User: The target is HypC, a hydrogenase assembly protein, and the binder is an antibody Fv.

Target sequence: MCLAMPMKIKTIDGKTASCDAGGLTQSVRIDFIEDALPGDYVMVHAGFAIEKMSEKEAKENLELLEEIQNAL

Starting heavy and light chains: VH: QVQLVQSGAEVKKPGASVKVSCKASGYTSEYAIDHWVRQAPGQGLEWMGYIVPINGKINYHQNFKDRVTMTRDTSISTAYMELSRLRSDDTAVYYCARLEVDPELNSLSGPWGQGTTVTVSS VL: DIVMSQSPSSLSASVGDRVTITCKSSQSLSLSDEGQQFLAWYQQKPGKSPKLLIYWASIRASGVPDRFSGSGSGTDFTLTISSLQPEDFATYYCQQFFYDETFGQGTKLEIK

A model of the two together, with the target as the first chain:
């Protein structure tokens, strides 16, 4: 099962961004994100950023993902 | 399942414009990109550009950027491609093709319209 | 533009044959070998719209038979048909969707 993951935008080159989560770097399409900037947090699904989120929201989402993973 | 239905065939003279529509029906995702691709007789696929329905962002291939306009009307789930200053080598089948992200299934789907034949001749 | 180069341009094969088609991009379609490879494969029969076969270089689209497989990373990609069926004679295109969404020039697969 592949879960959506909050990631932080490091760099942007046109419609593609380099994103990071815990040292993992991934190329991500940002076509759906208005006004994306380095430092923004986004929810990434299947290589696409689908929505912007606050740092607080990203932290809360990561805590929930850890709970799901630990229950498995 | 998403279906893309395009407007009917067109016959045009050099110098005219054509506007092709592409209506999406069925279950759709808001995370979609609408591409336009053409294919001249006996030739391969030529990407023309795309529009993102939810925000109107556009990316045109450099070969078309001074003659193409892509728009959408989200209230009727329809994308449009207009090509101006037509010439005989614009004769082709014009396709709309959607790239959809399904966040729940973590997957992509790519339905295509049936194609719209545009013939440009004097 | 990312240029997509396919080879061969055409080939003839018999039912039951194993066929490999290659696609090379002018630049990497991912940041790393472990990252998503933004490459798709399409099948097109005469008079029909293209049909998606493979996305992310190796994932079969819904309803695509097991005999179709994709592989590769970076700039070098392959589509393999392990045992040709009569319905597989068509033209095949690779497509990058990392940047400008461009297509290879196509590979026409004909019956021998």
């Amino acid at each position: 099962m592949c879960l959506a993951m909050p990631m932080k935008i490091k760099t942007i080159d046109g419609k593609t961004a380099s994103c990071d989560a815990g040292g993992l770097t991934q190329s991500v399409r940002i076509d759906f994100i208005e006004d994306a900037l380095p430092g923004d947090y986004v929810m990434v699904h299947a290589g696409f950023a689908i929505e912007k989120m606050s740092e607080k929201e990203a932290k809360e989402n990561l805590e929930l993902l850890e709970e799901i993973q630990n229950a498995l | 399942q998403v279906q893309l239905v395009q407007s009917g065939a067109e016959v045009k003279k050099p110098g005219a414009s054509v506007k092709v529509s592409c209506k999406a029906s069925g279950y759709t995702s808001e995370y979609a990109i609408d591409h336009w691709v053409r294919q001249a007789p006996g030739q391969g696929l030529e990407w023309m550009g795309y529009i993102v329905p939810i925000n109107g962002k556009i990316n045109y291939h450099q070969n078309f950027k001074d003659r193409v306009t892509m728009t959408r009307d989200t209230s009727i789930s329809t994308a449009y491609m207009e090509l101006s200053r037509l010439r005989s080598d614009d004769t082709a089948v014009y396709y709309c093709a959607r790239l959809e992200v399904d966040p729940e299934l973590n997957s992509l789907s790519g339905p295509w319209g049936q194609g719209t034949t545009v013939t440009v001749s004097s | 533009d990312i240029v997509m180069s396919q080879s061969p341009s055409s080939l003839s094969a018999s039912v039951g044959d194993r066929v490999t088609i290659t696609c090379k991009s002018s630049q990497s379609l991912s940041l790393s070998d472990e990252g998503q490879q933004f490459l798709a494969w399409y099948q097109q029969k005469p008079g029909k719209s293209p049909k998606l076969l493979i996305y992310w270089a190796s994932i079969r689209a819904s309803g695509v038979p097991d005999r179709f497989s994709g592989s590769g990373s970076g700039t070098d990609f392959t589509l393999t048909i392990s045992s040709l069926q009569p319905e597989d004679f068509a033209t095949y295109y690779c497509q990058q969707f990392f940047y400008d969404e461009t297509f290879g020039q196509g590979t026409k697969l004909e019956i021998k």

Where does the antibody sit?

Expert: Its heavy chain covers a hydrophobic patch formed by target F32, F48 and I50, along with nearby D31, H45 and A46. Its light chain mainly meets more polar strands carrying target D13, T16, S27 and R29. Numbering is sequential along each chain, rather than by an antibody scheme. All structures and binding effects here are computed, not measured, and may be mistaken.

User: What does heavy N55L do in CDR-H2?

Expert: It is predicted to impair binding relative to the parent, meaning the best design so far. Heavy N55 hydrogen bonds to the backbone of target D31. Leucine cannot, and leans on target F32 instead, while heavy Y50 loses contact with target K15. The new packing seems a poor trade for the polar bond.

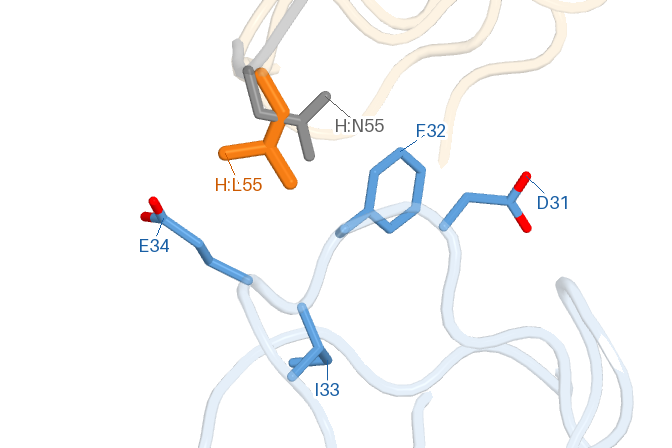
Heavy N55L is shown with the old side chain gray, the new one orange, and target D31, F32, I33 and E34 blue. Throughout, dashed lines are the polar contacts of just the one model drawn; the discussion ignores those that don't recur across predictions.

User: What about heavy L108I in CDR-H3?

Expert: Predicted affinity is about the same, so the parent stays. Leucine rests against target F48, and isoleucine keeps that contact while also reaching A46. Either isomer appears to suit this nonpolar spot.

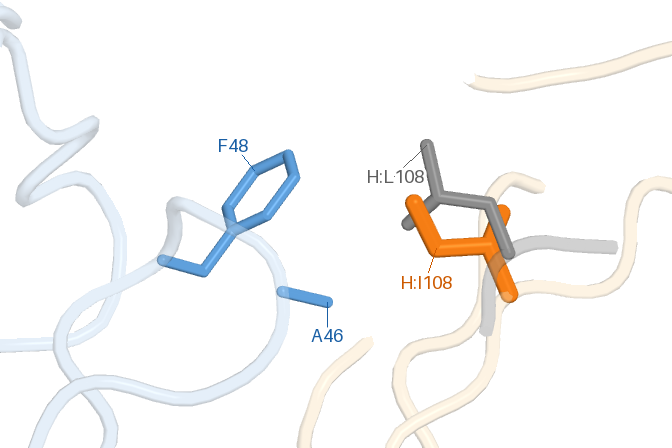
Heavy L108I is shown beside target A46 and F48.

User: How does a candidate with heavy Y31F and V101W fare?

Expert: The pair is expected to hurt binding greatly. In the parent, heavy Y31 in CDR-H1 lies against target F32 and I50, and heavy V101 in CDR-H3 against target F32 and F48. The candidate cannot be placed reliably, so its contacts are unknown. Tryptophan may crowd the patch, but its effect cannot be separated from losing the tyrosine hydroxyl.

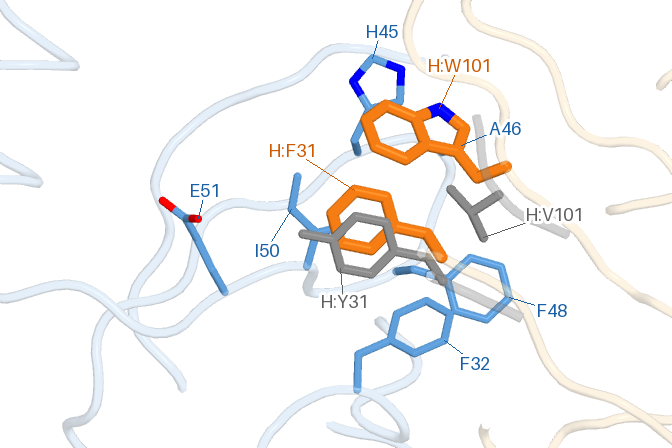
Heavy Y31F and V101W appear with target residues including F32, F48 and I50.

User: And heavy Y31L alone?

Expert: Predicted affinity is lower. The modelled complex is too uncertain to show what leucine touches, though it plausibly covers target F32 and I50 less well than a broad aromatic ring.

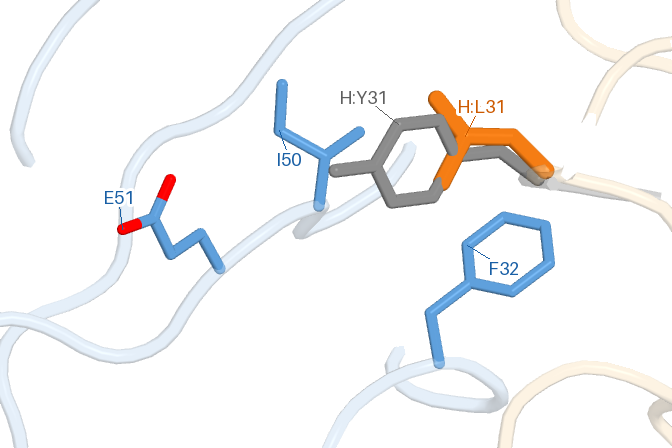
Heavy Y31L is drawn near target F32, I50 and E51.

User: What happens with heavy Y31G?

Expert: This mutation is predicted to impair binding severely, again without a dependable structure. Glycine removes the side chain that meets target F32 and I50, and may loosen the loop. A steeper drop than with leucine suggests that side-chain surface matters here.

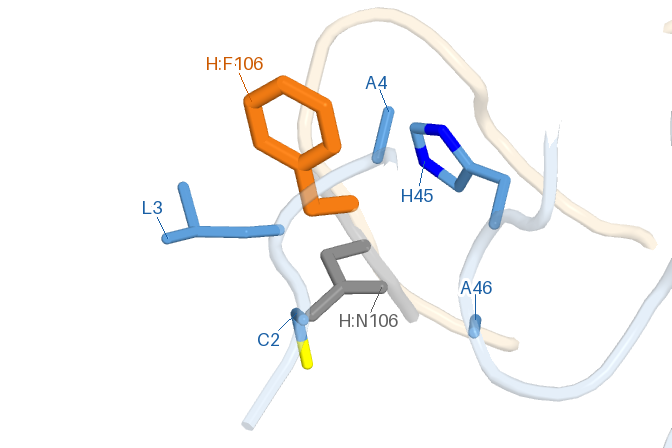
Heavy Y31G is the mutation just described, while this view shows heavy N106F with target C2, L3, A4, H45 and A46.

User: How does heavy N106F in CDR-H3 compare?

Expert: It is expected to hurt binding. Heavy N106 sits against target H45 and hydrogen bonds to both that residue and the A46 backbone. Phenylalanine spreads over target C2, L3, A4 and H45, but its ring cannot form those bonds, and the wider contact apparently fails to compensate.

User: And heavy N106R?

Expert: Predicted affinity is lower here too. Arginine only grazes target M1, C2, L3, A4 and H45, without asparagine's hydrogen bonds. Although polar, it is probably too long to place its donors where they are useful.

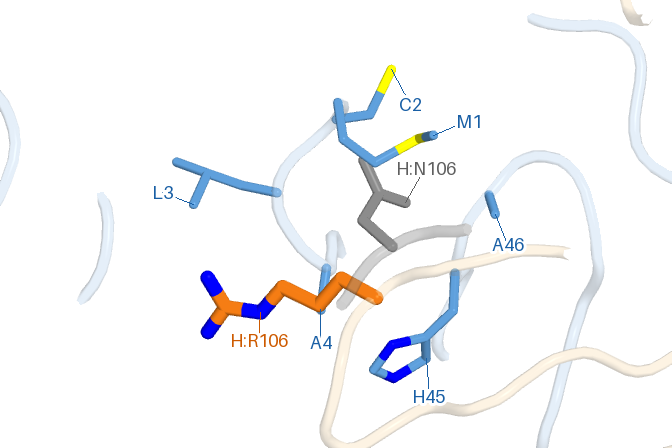
Heavy N106R appears with target M1 through A4, H45 and A46.

User: How do these compare with heavy Y31G?

Expert: Its predicted loss is larger than either. None of them is carried forward, so the starting design remains the parent.

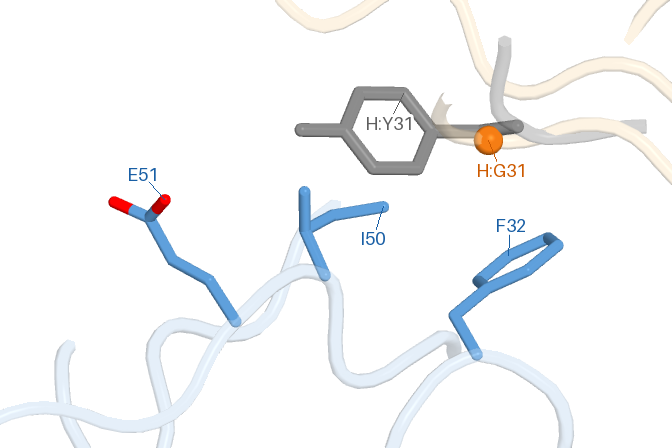
Heavy Y31G is shown beside target F32, I50 and E51.

User: What does heavy I33L do in CDR-H1?

Expert: Binding is expected to stay much the same, and the mutation is not kept. Leucine preserves isoleucine's contacts with target D31 and F32 and adds F48. Meanwhile, heavy Y50 gains a hydrogen bond to target R29 and loses contact with K15. These shifts may be minor or may cancel out.

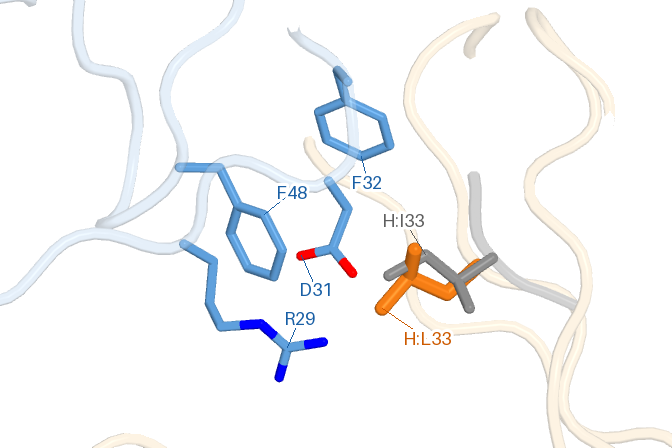
Heavy I33L is drawn with target R29, D31, F32 and F48.

User: What about light S32V together with light Y99R?

Expert: This candidate is predicted to improve binding and becomes the parent. In CDR-L1, light S32 has no consistent partner, whereas valine nestles against target T25 and Q26. In CDR-L3, light Y99 touches and hydrogen bonds to target D13, whereas arginine forms a salt bridge with that acidic side chain. Light S30 also gains a hydrogen bond to target S27, and heavy Y50 loses contact with target K15. Both added packing and charge pairing could contribute, so neither mutation can take the credit alone.

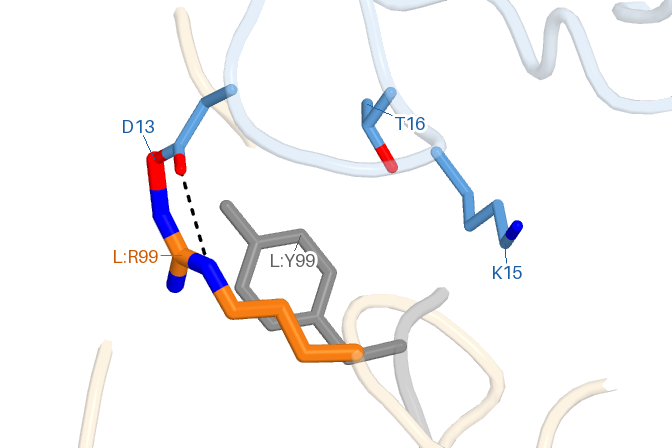
Light Y99R is shown with target D13, K15 and T16.

User: How does heavy N106S fare on this parent?

Expert: Predicted affinity is essentially unchanged, so asparagine stays. Here heavy N106 contacts target C2 and H45 and hydrogen bonds to the A46 backbone, while serine hydrogen bonds to H45. Taken with phenylalanine and arginine, this suggests that the position suits a compact polar side chain able to bond nearby.

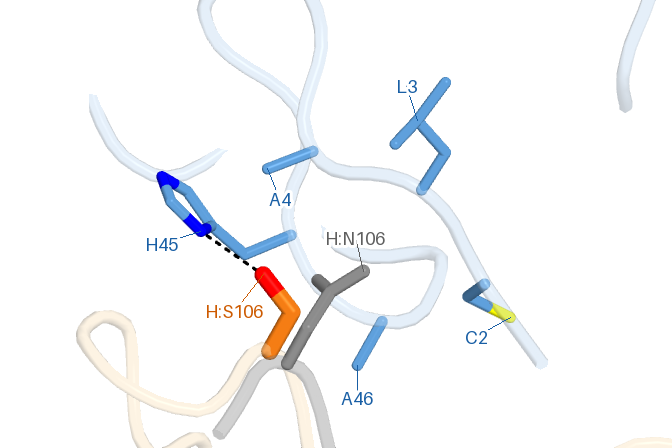
Heavy N106S appears beside target C2, L3, A4, H45 and A46.

User: And heavy P103L in CDR-H3?

Expert: It is expected to help binding and is carried forward. Proline lies against target H45 and hydrogen bonds to it through the backbone. Leucine keeps both interactions and extends to target I50. Its longer nonpolar side chain likely covers more of the hydrophobic patch.

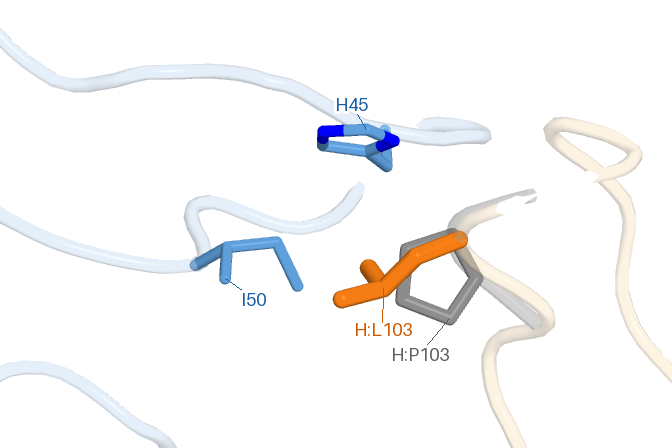
Heavy P103L is drawn next to target H45 and I50.

User: What does heavy L108I do in this background?

Expert: Again, predicted binding hardly changes, and the parent keeps leucine. Both side chains touch target A46 and F48. With isoleucine, heavy I33 loses contact with target F48 and light W56 with target A46, at no evident cost.

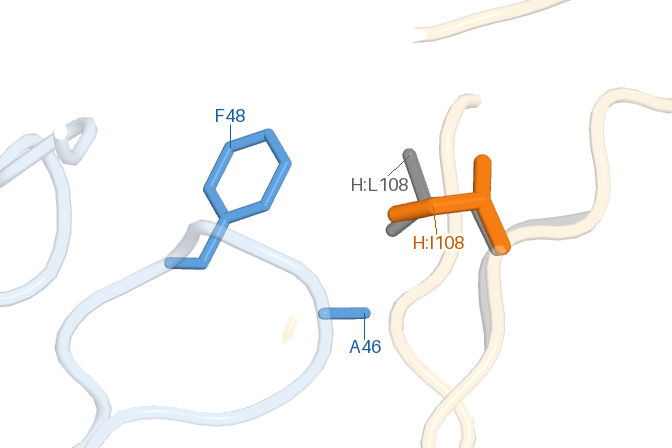
Heavy L108I appears with target A46 and F48.

User: What about light F97Y in CDR-L3?

Expert: It is expected to be neutral for binding and is not adopted. Both residues hydrogen bond to target R29 through their backbone, and the added hydroxyl finds no target partner.

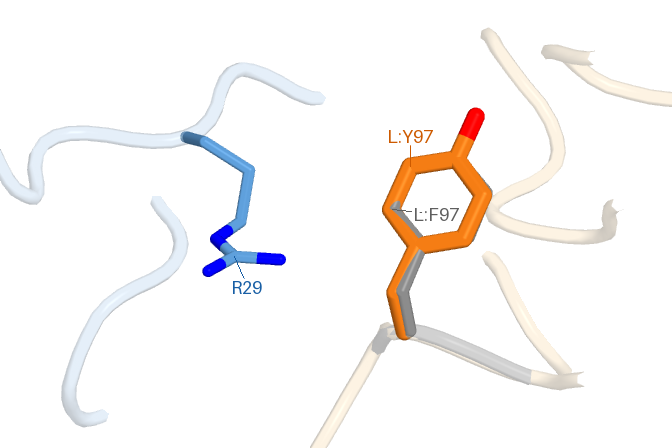
Light F97Y is shown beside target R29.

User: How does heavy I33W combined with light V32T compare?

Expert: Predicted affinity is lower, so the parent stands. Tryptophan retains isoleucine's contacts with target D31, F32 and F48 and adds a hydrogen bond to D31. However, heavy L99 loses target F48, and heavy V101 loses target H45 and I50. Light V32 sits against target T25 and Q26, whereas threonine merely brushes S18, T25 and S27, although light Q36 picks up packing with target Q26. The bulky ring may displace CDR-H3, the more polar threonine may pack less well, or both.

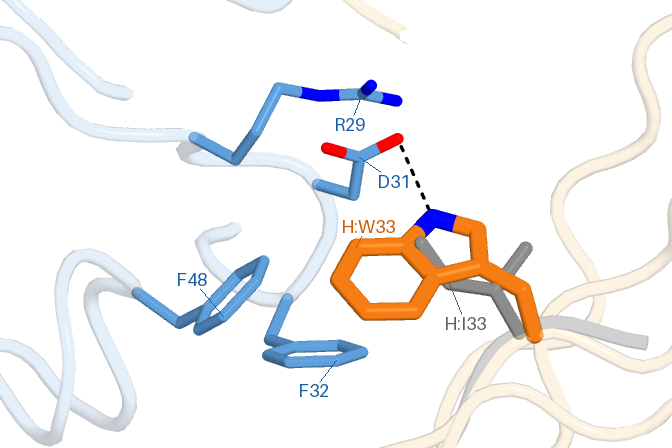
Heavy I33W is drawn with target R29, D31, F32 and F48.

User: And light F97L?

Expert: This mutation is predicted to improve binding and joins the parent. The backbone hydrogen bond to target R29 is unchanged, so the residue's own contacts do not explain the result. Elsewhere, light L31 gains contact with target D13, light Q36 hydrogen bonds to the target S27 backbone, and light E101 forms a salt bridge with target K15. Light W56 loses its packing against target A46 and G47, and light F98 its backbone bond to target T16. A smaller side chain than phenylalanine or tyrosine may let the loops settle differently.

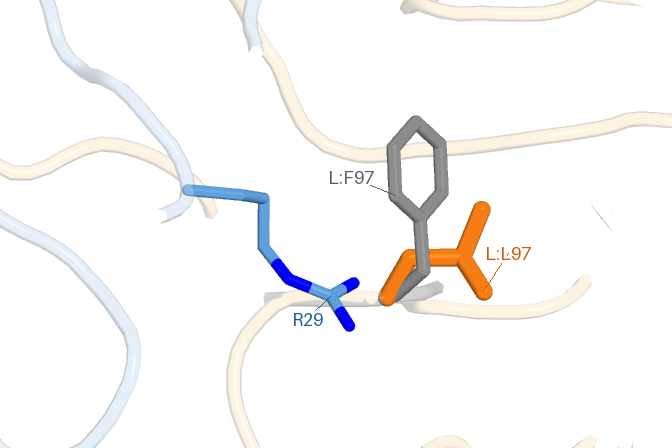
Light F97L appears next to target R29.

User: Which candidate ranks highest overall?

Expert: The one combining heavy P103L with light S32V, F97L and Y99R. Its predicted affinity is far higher than the starting design's, and its interface is modelled with confidence.

Its sequences are: VH: QVQLVQSGAEVKKPGASVKVSCKASGYTSEYAIDHWVRQAPGQGLEWMGYIVPINGKINYHQNFKDRVTMTRDTSISTAYMELSRLRSDDTAVYYCARLEVDLELNSLSGPWGQGTTVTVSS VL: DIVMSQSPSSLSASVGDRVTITCKSSQSLSLVDEGQQFLAWYQQKPGKSPKLLIYWASIRASGVPDRFSGSGSGTDFTLTISSLQPEDFATYYCQQLFRDETFGQGTKLEIK

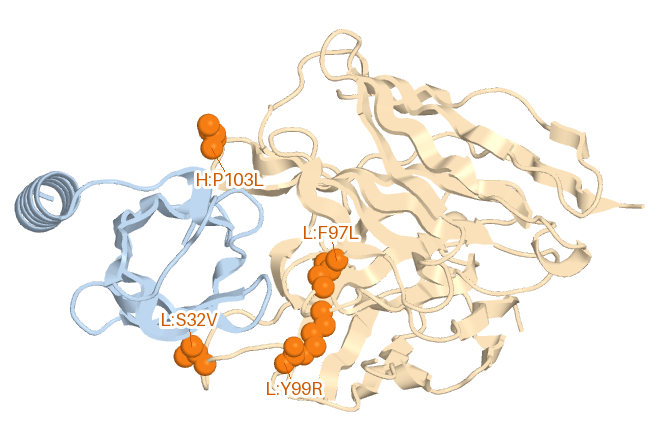
The whole complex shows the target pale blue and the antibody pale orange, with side chains that differ from the start as orange spheres.

User: What does this target want from a binder?

Expert: The predictions favor nonpolar coverage of target F32, F48 and I50, supplied by tyrosine at heavy 31 and aliphatic side chains at heavy 33, 101, 103 and 108. Leucine is preferred to proline at heavy 103, while leucine and isoleucine serve about equally at heavy 33 and 108. Around that patch, they favor compact hydrogen bonders: asparagine at heavy 55 for the target D31 backbone, and asparagine or serine at heavy 106 near target H45.

On the light chain, they favor V32 against target T25 and Q26 together with R99 facing target D13, plus leucine at light 97. Light E101 completes the modelled charge pairing with target K15 and R29.

They argue against shrinking heavy Y31 to leucine or glycine, trading the hydrogen bonds at heavy 55 or 106 for hydrophobic contact, and placing a long side chain at heavy 106. Tryptophan at heavy 33 or 101 also looks risky, though each appears only alongside another mutation.